The target is a DUF664 domain-containing protein from Paenibacillaceae, with the sequence: MSENAVDLLLVQKDNTWELEEWVVPLSAALANVTAEQAAWAPPGGGNTIWQTVSHINYFNQRILSRLRGIDPGPDAGTNEETFGGPGDAQDENGWSHTLAETKRIELELREAIASLSEADLEAPFGSSTETIGRELSRWMLHDAYHAGQIVLIRRQQGCWRS

The starting design is a minibinder of 84 residues: SKKEEFDALSYERNKLMASKDPKDKEEAKRIAEQMLEIVDQMIEEAKADPDLKEKLEEYFADKQIVYRNEPGKMAEVRAELDQV

Predicted structure:
Amino acid sequence: MSENAVDLLLVQKDNTWELEEWVVPLSAALANVTAEQAAWAPPGGGNTIWQTVSHINYFNQRILSRLRGIDPGPDAGTNEETFGGPGDAQDENGWSHTLAETKRIELELREAIASLSEADLEAPFGSSTETIGRELSRWMLHDAYHAGQIVLIRRQQGCWRS
Amino acid sequence: SKKEEFDALSYERNKLMASKDPKDKEEAKRIAEQMLEIVDQMIEEAKADPDLKEKLEEYFADKQIVYRNEPGKMAEVRAELDQV
């Protein structure tokens, strides 16, 4: 059975979000993370897990909106703004909300990608000069890149699969 | 915990769904039924417990995961959350 370009994007989407094969997917990287762990400040001034997840949700929501033909709103002024504040170690409800958003966005994004035809992949992505297919294929790396950062932060605090 | 059990089942189900073996796909369906039972219990517990009510949004997202590839059902679950 041959796989078309949409099928290949879905393989990538699944491996970056939920199916652990070669890399740790984002869902596994976030499993059992508490608000305290999410807000923990890495040595050397890097982003917290909470900031990293907010950043992921920001861009994935924008991709989802664009696929649905919905105006994603104005771009953030800087990339740094997409990370937001460091989180609040005592705010389990805020962290739970953030995770609920991640799960919703990932599920809806997968459904939106699964609904595309190969011809759709050749269409312009909204006002972008790039095709839908090209933009999606570049964005599949984003979850995996940041999941690696999350795993590293968890190792730094002693809470990765230990 | 129920949440840890749900997540472990979801991990195993995803591996089986990726398989081309029809026996694995049938097992994935059986696991989805177990996942649904657990998430419905988590939702009912969260509805009844003030300390857990803020978790409802997350648990409804988990329920949508059970209905992966069933967009009509995923939409019903989202509509149910909107009414809570």

The site is largely helical. One stretch of the target runs from Glu92 to Glu111 and mixes polar side chains (Asn93, Ser96, His97), nonpolar ones (Leu99, Ala100, Leu107) and basic ones (Lys103, Arg104, Arg110). Nearby, Leu19 sits among the acidic Glu18, Glu20 and Glu21.

All structures and binding effects described here are computed, not measured. Each candidate is built on the best design so far, called the reference, and compared with it. The first reference is the starting design, which cannot be placed on the target with confidence.

## Candidate 1: positions 68 and 78

Changing the binder's Arg68 to Met, in a loop, and Arg78 to Leu, in helix 4, is predicted to weaken binding. Both substitutions trade a positive charge for a nonpolar side chain. Neither design has a reliable placement, so contacts cannot explain the result.

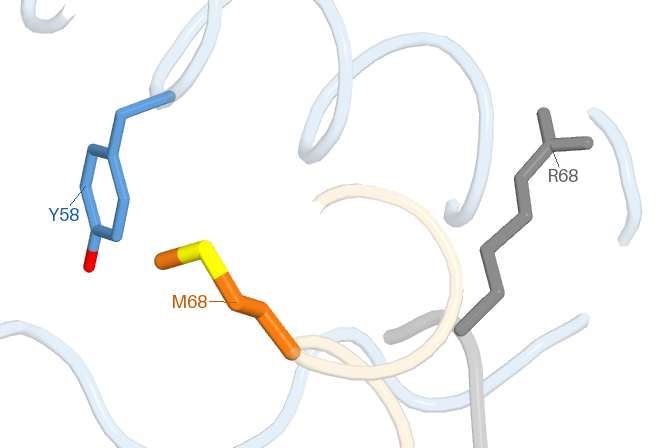
Arg68 to Met near target Tyr58, with the old binder laid onto the new pose; the old side chain is gray, the new one orange and target residues blue. Throughout, dashed lines are the polar contacts of just the one model drawn; only those that persist from model to model count as bonds in the text.

## Candidate 2: position 65

With Ile65 to Arg, in helix 3, the binder ranks worse. A branched hydrocarbon gives way to a long, charged side chain, but the binding geometry remains uncertain and no particular contact can be blamed.

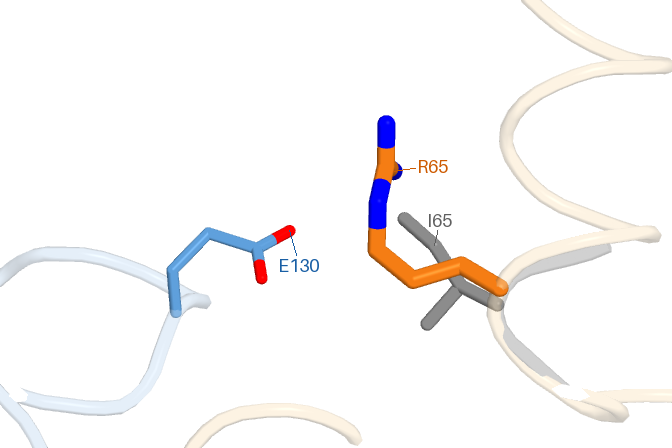
Ile65 to Arg near target Glu130, with the old binder laid onto the new pose.

## Candidate 3: position 17

Met17 to Arg, in the binder's first helix, comes out behind in the prediction. Arginine can form salt bridges that methionine cannot, but there is no dependable structure to show whether it finds a partner.

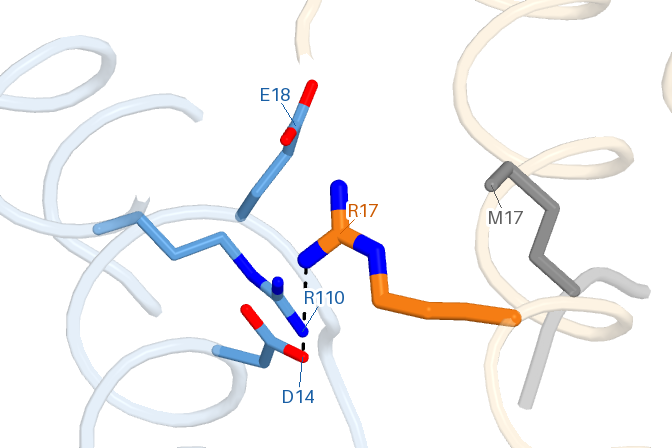
Met17 to Arg, with target Asp14, Glu18 and Arg110.

## Candidate 4: position 11

The substitution of Tyr11 to Ala, also in helix 1, is predicted to diminish binding. The binder gives up an aromatic ring and a hydroxyl group. What either might touch in the starting design is unresolved.

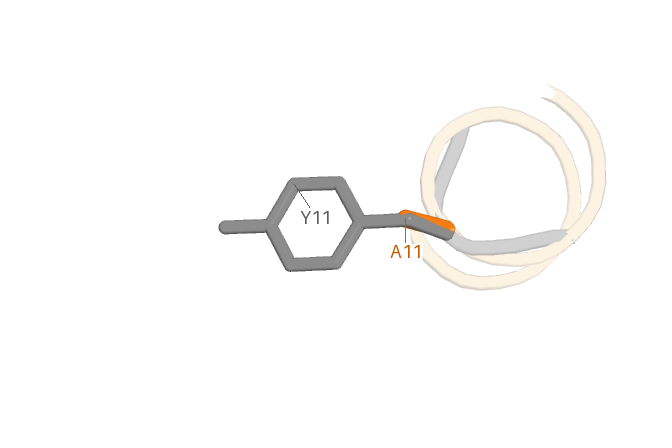
Tyr11 to Ala, with the old binder laid onto the new pose and no target residue close enough to draw.

## Candidate 5: position 15

Lys15 to Leu, one turn further along the binder's helix 1, ranks worse. Exchanging this charge for a hydrophobic group still leaves the binder without a well-defined position on the target.

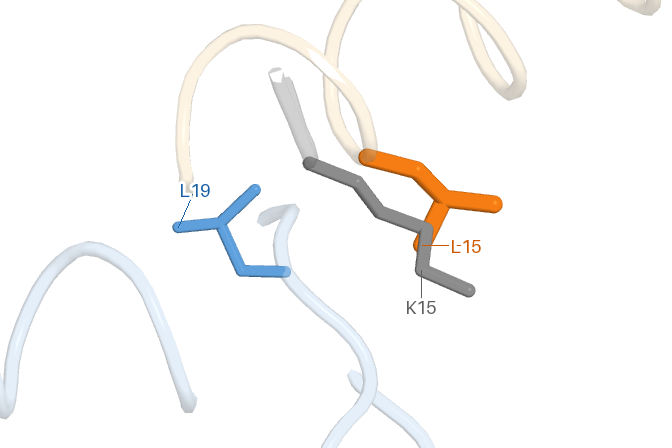
Lys15 to Leu beside target Leu19.

## Candidate 6: positions 58 and 78

This candidate pairs Glu58 to Arg, in helix 3, with Arg78 to Tyr, in helix 4, and is predicted to weaken binding. One substitution reverses a charge and the other replaces a charge with a ring. Their effects cannot be separated, and there are no trustworthy contacts to consult. The starting design remains the reference.

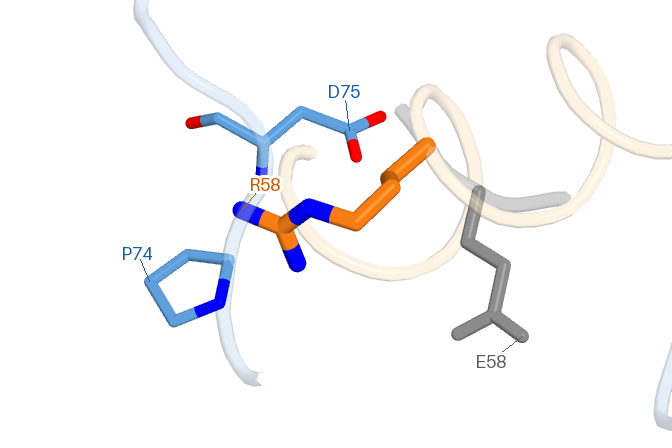
Glu58 to Arg near target Pro74 and Asp75, with the old binder laid onto the new pose.

## Candidate 7: position 54

Glu54 to Tyr, in helix 3, is predicted to strengthen binding greatly. The binder now takes up a well-defined position, in which Tyr54 lies against target Glu92, Asn93 and Ser96 and makes a backbone hydrogen bond to Ser96.

The ring offers a broad packing surface, whereas a glutamate in the same place would put negative charge beside target Glu92. Added packing and relief of repulsion may therefore both contribute. This candidate becomes the reference.

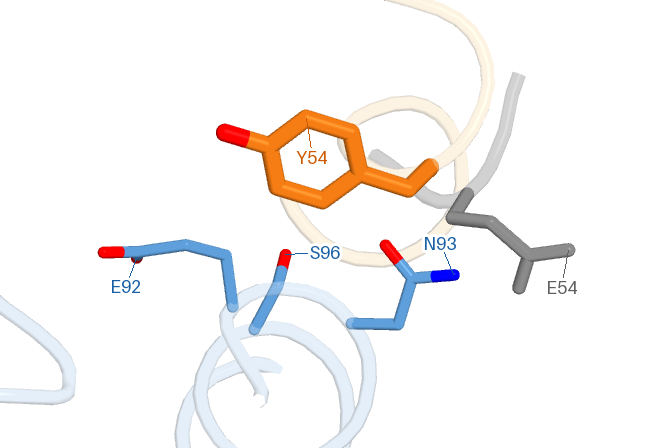
Glu54 to Tyr, with target Glu92, Asn93 and Ser96.

## Candidate 8: positions 17 and 61

Together, Met17 to Arg in helix 1 and Ala61 to Tyr in helix 3 come out ahead in the prediction. Met17 has no lasting contact with the target, while Arg17 forms a salt bridge with target Glu18 and rests on Leu19. Ala61 touches target Lys103, and the larger Tyr61 reaches Arg104 as well. Aromatic rings suit the long side chains of such basic residues.

The surrounding interface also shifts. Binder Asn14 gains packing with target Leu19, and binder Ile65 with target Lys103. Binder Ser10 and Asn14 lose hydrogen bonds to target Glu18, and binder Tyr11 loses its bond to the backbone of target Glu20.

Neither substitution can take the credit alone. Arg17 by itself ranks worse in candidate 3, so it may help only once the binder is seated, or Tyr61 may outweigh it. Both are carried forward.

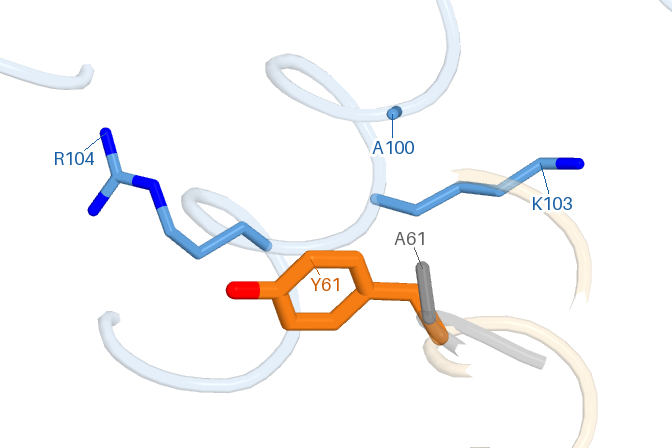
Ala61 to Tyr, with target Ala100, Lys103 and Arg104.

## Candidate 9: position 58

Glu58 to Arg, now made alone in helix 3, ranks far worse. In the reference, Glu58 hydrogen-bonds to target Ser96, lies against Leu99 and Lys103, and forms a salt bridge with that lysine. Arginine would set one positive charge against another, which plausibly explains why the binder can no longer be placed reliably.

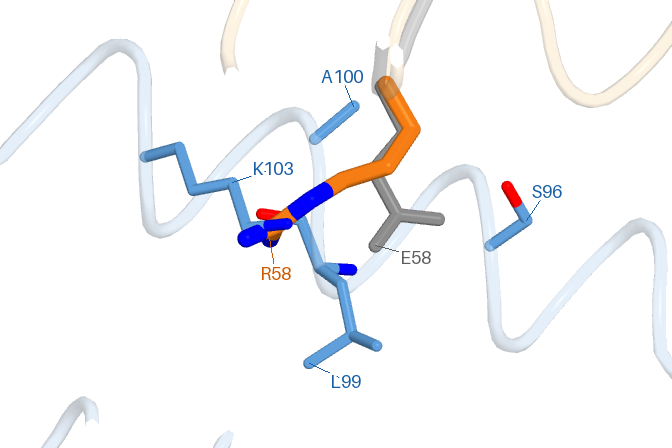
Glu58 to Arg laid onto the reference pose, with target Ser96, Leu99, Ala100 and Lys103.

## Candidate 10: positions 7 and 64

Combining Asp7 to Ile, in helix 1, with Gln64 to Ser, in helix 3, is predicted to diminish binding sharply. In the reference, Asp7 rests against target Ala31 and Gln64 just grazes target Leu107. The candidate has no settled placement. Isoleucine may fit poorly, or serine may be too short to reach the target, but these modest contacts do not readily explain so large a loss.

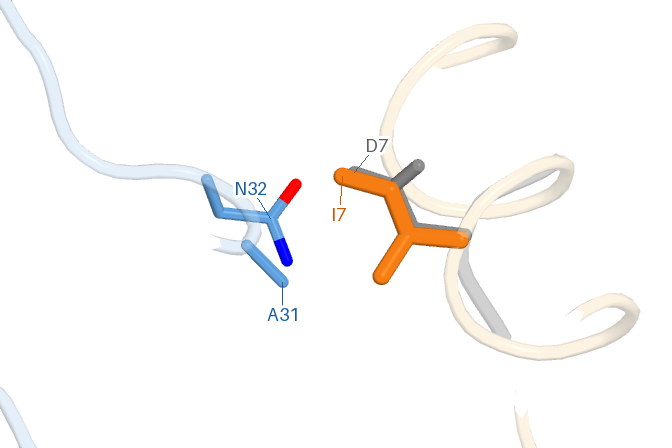
Asp7 to Ile laid onto the reference pose, with target Ala31 and Asn32.

## Candidate 11: positions 18 and 65

A binder carrying Ala18 to Lys in helix 1 and Ile65 to Lys in helix 3 comes out far behind in the prediction. Its position on the target becomes uncertain. In the reference, binder Ala18 touches target Glu21, and binder Ile65 sits against target Lys103 and Leu107.

Lys65 would replace hydrophobic packing with a charge next to another lysine. That reading agrees with the result for Arg65 in candidate 2, although the added bulk at position 18 could also be responsible.

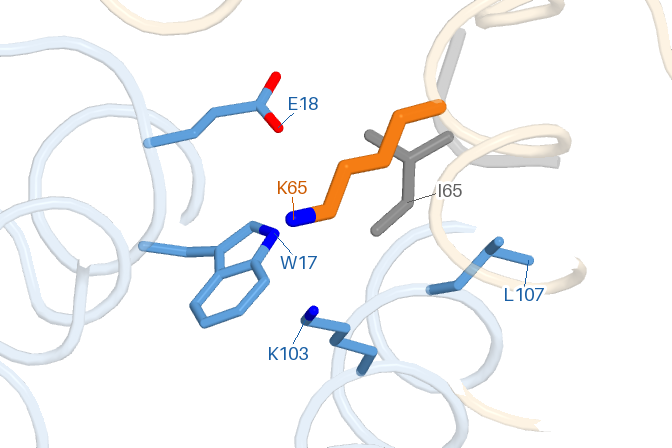
Ile65 to Lys laid onto the reference pose, with target Trp17, Glu18, Lys103 and Leu107.

## Candidate 12: position 17

Arg17 to Lys, in helix 1, is predicted to weaken binding. Lysine keeps the salt bridge with target Glu18 and the contact with Leu19, and it adds a salt bridge with target Asp14. However, its charge comes close to target Arg110, and binder Ile65 loses contact with target Lys103. These costs may outweigh the added ion pair, so Arg17 stays.

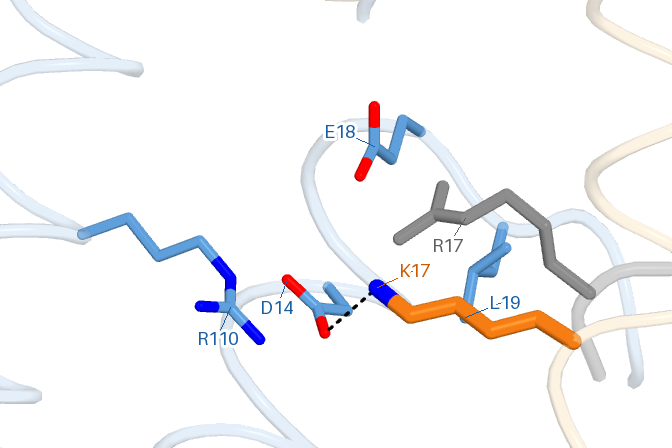
Arg17 to Lys, with target Asp14, Glu18, Leu19 and Arg110.

## Candidate 13: position 58

With Glu58 to Asp, in helix 3, the binder ranks far worse. The charge is unchanged, yet the prediction no longer settles on a binding geometry. Aspartate is one methylene shorter, and it probably cannot reach target Ser96 and Lys103 while covering Leu99 as glutamate does. Charge alone appears insufficient here.

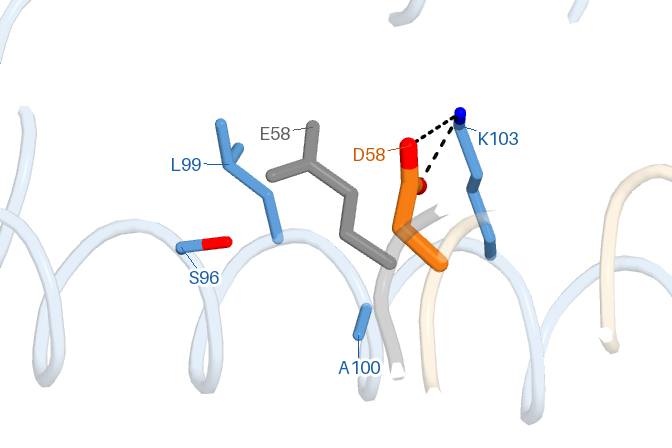
Glu58 to Asp, with target Ser96, Leu99, Ala100 and Lys103.

## Candidate 14: position 58

At the same binder position, Glu58 to Tyr is predicted to weaken binding greatly. Again no reliable complex emerges. Tyrosine can pack and hydrogen-bond, but it is bulky and cannot replace the salt bridge to target Lys103. Taken together, Arg, Asp and Tyr suggest that this position needs both the charge and the length of glutamate.

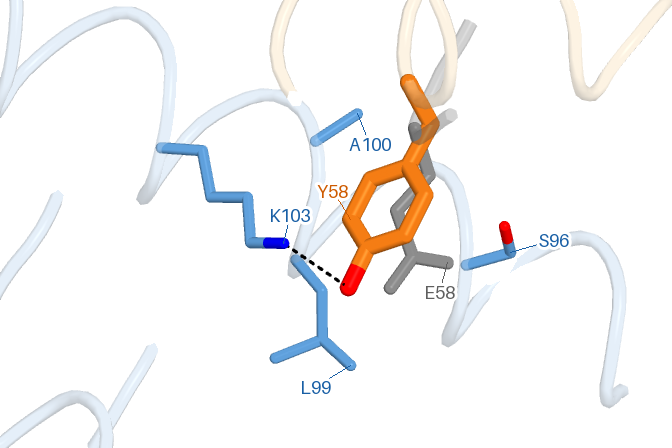
Glu58 to Tyr, with target Ser96, Leu99, Ala100 and Lys103.

## Candidate 15: position 64

Gln64 to Leu, in helix 3, is predicted to boost binding. Where glutamine only brushes target Leu107, leucine packs against it. The likely benefit is that two nonpolar side chains shield each other from water, a job to which a polar amide, or the small serine of candidate 10, is less suited. Leu64 joins the reference.

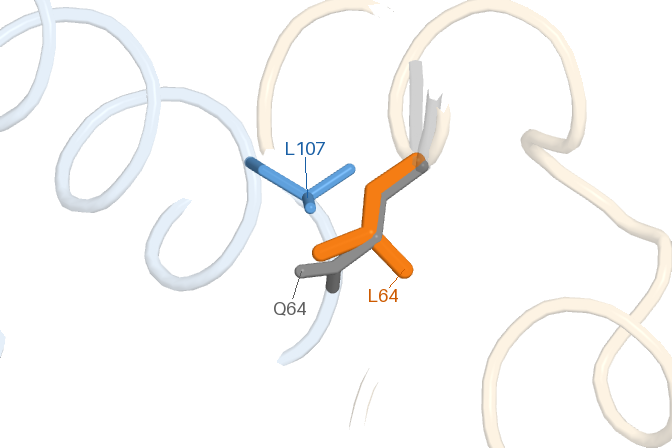
Gln64 to Leu beside target Leu107.

## Candidate 16: positions 11 and 14

Tyr11 to Ala and Asn14 to Glu, both in helix 1, leave predicted binding about the same. Alanine gives up the tyrosine's hydrogen bonds and packing with target Glu20 and Arg161. Binder Glu14 still touches target Glu18 and Leu19, but brings a like charge near Glu18, whose salbridge partner on helix 1, Arg17, loses that pairing.

Elsewhere, binder Lys15 gains contact with target Leu19 and binder Ile65 with target Leu107, while binder Arg68 approaches the like-charged target Arg110. The new packing may offset the losses, though the contacts do not clearly explain the tie. Neither substitution is kept.

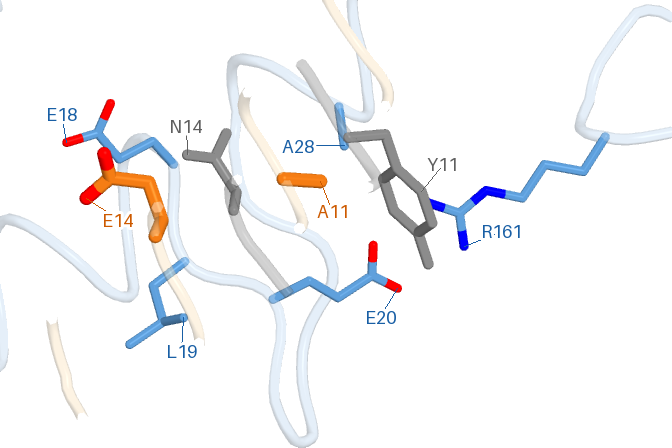
Asn14 to Glu and Tyr11 to Ala, with target Glu18, Leu19, Glu20, Ala28 and Arg161.

## Candidate 17: position 62

Asp62 to Gln, in helix 3, comes out far behind in the prediction. Asp62 lies against target Lys103 and forms a salt bridge with it, one helical turn from binder Glu58. With the longer, neutral glutamine, the binder loses its defined placement. This suggests that the lysine needs both acidic partners, although the change in size may matter too.

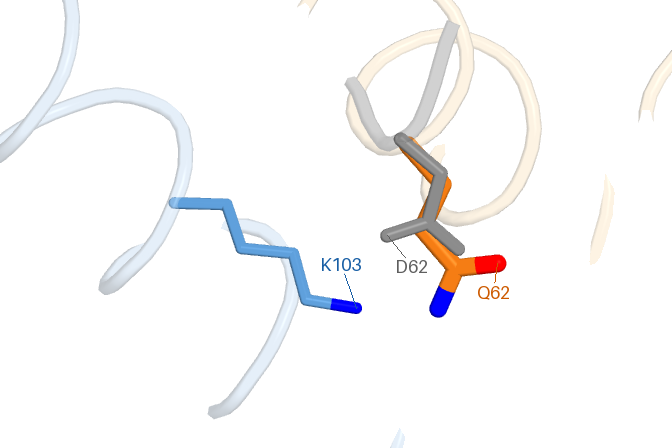
Asp62 to Gln laid onto the reference pose, with target Lys103.

## Candidate 18: position 3

Lys3 to Glu, near the start of helix 1, ranks about level with the reference. Binder Lys3 is close to the like charge of target Lys103. Glutamate removes that pairing but finds no steady partner, and binder Tyr11 loses its packing against target Arg161. The repulsion may simply cost little, and the reference keeps Lys3.

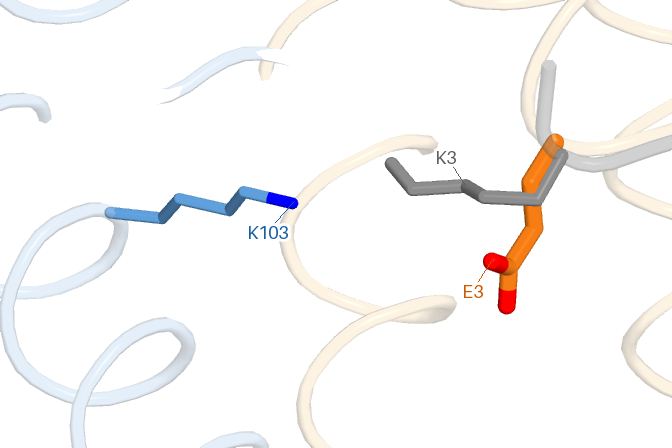
Lys3 to Glu, with target Lys103.

## What the predictions favor

The best design overall is candidate 15, which carries Met17 to Arg, Glu54 to Tyr, Ala61 to Tyr and Gln64 to Leu. It ranks far better than the start, and its interface is predicted with confidence.

Its sequence is: SKKEEFDALSYERNKLRASKDPKDKEEAKRIAEQMLEIVDQMIEEAKADPDLKYKLEEYFYDKLIVYRNEPGKMAEVRAELDQV

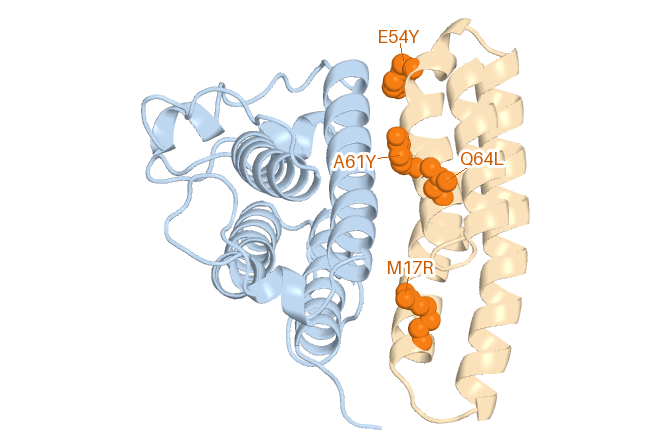
The whole final complex, with the target pale blue, the binder pale orange and the side chains that differ from the start as orange spheres.

The predictions favor a binder whose helix 3 carries the interface along the target's Glu92 to Glu111 stretch. They favor tyrosine at binder position 54, against target Glu92, Asn93 and Ser96, and the acidic pair Glu58 and Asp62 around target Lys103. Nonpolar side chains suit the next turn, with binder Leu64 on target Leu107 and binder Ile65 on target Lys103. Binder Tyr61 covers target Arg104, though its contribution is never isolated.

On helix 1, arginine is preferred to lysine at position 17, facing target Glu18 and Leu19. Binder position 3 appears tolerant, as do positions 11 and 14 when changed together. Beyond these helices, binder Arg68 and Arg78 form salt bridges with target Glu18 and Glu111, respectively. Both look worth keeping, although neither is tested alone.

Above all, the predictions argue against shortening, neutralizing or reversing the acid at binder position 58, and against neutralizing the one at 62. They also disfavor glutamate at 54 and, less certainly, a positive charge at 65.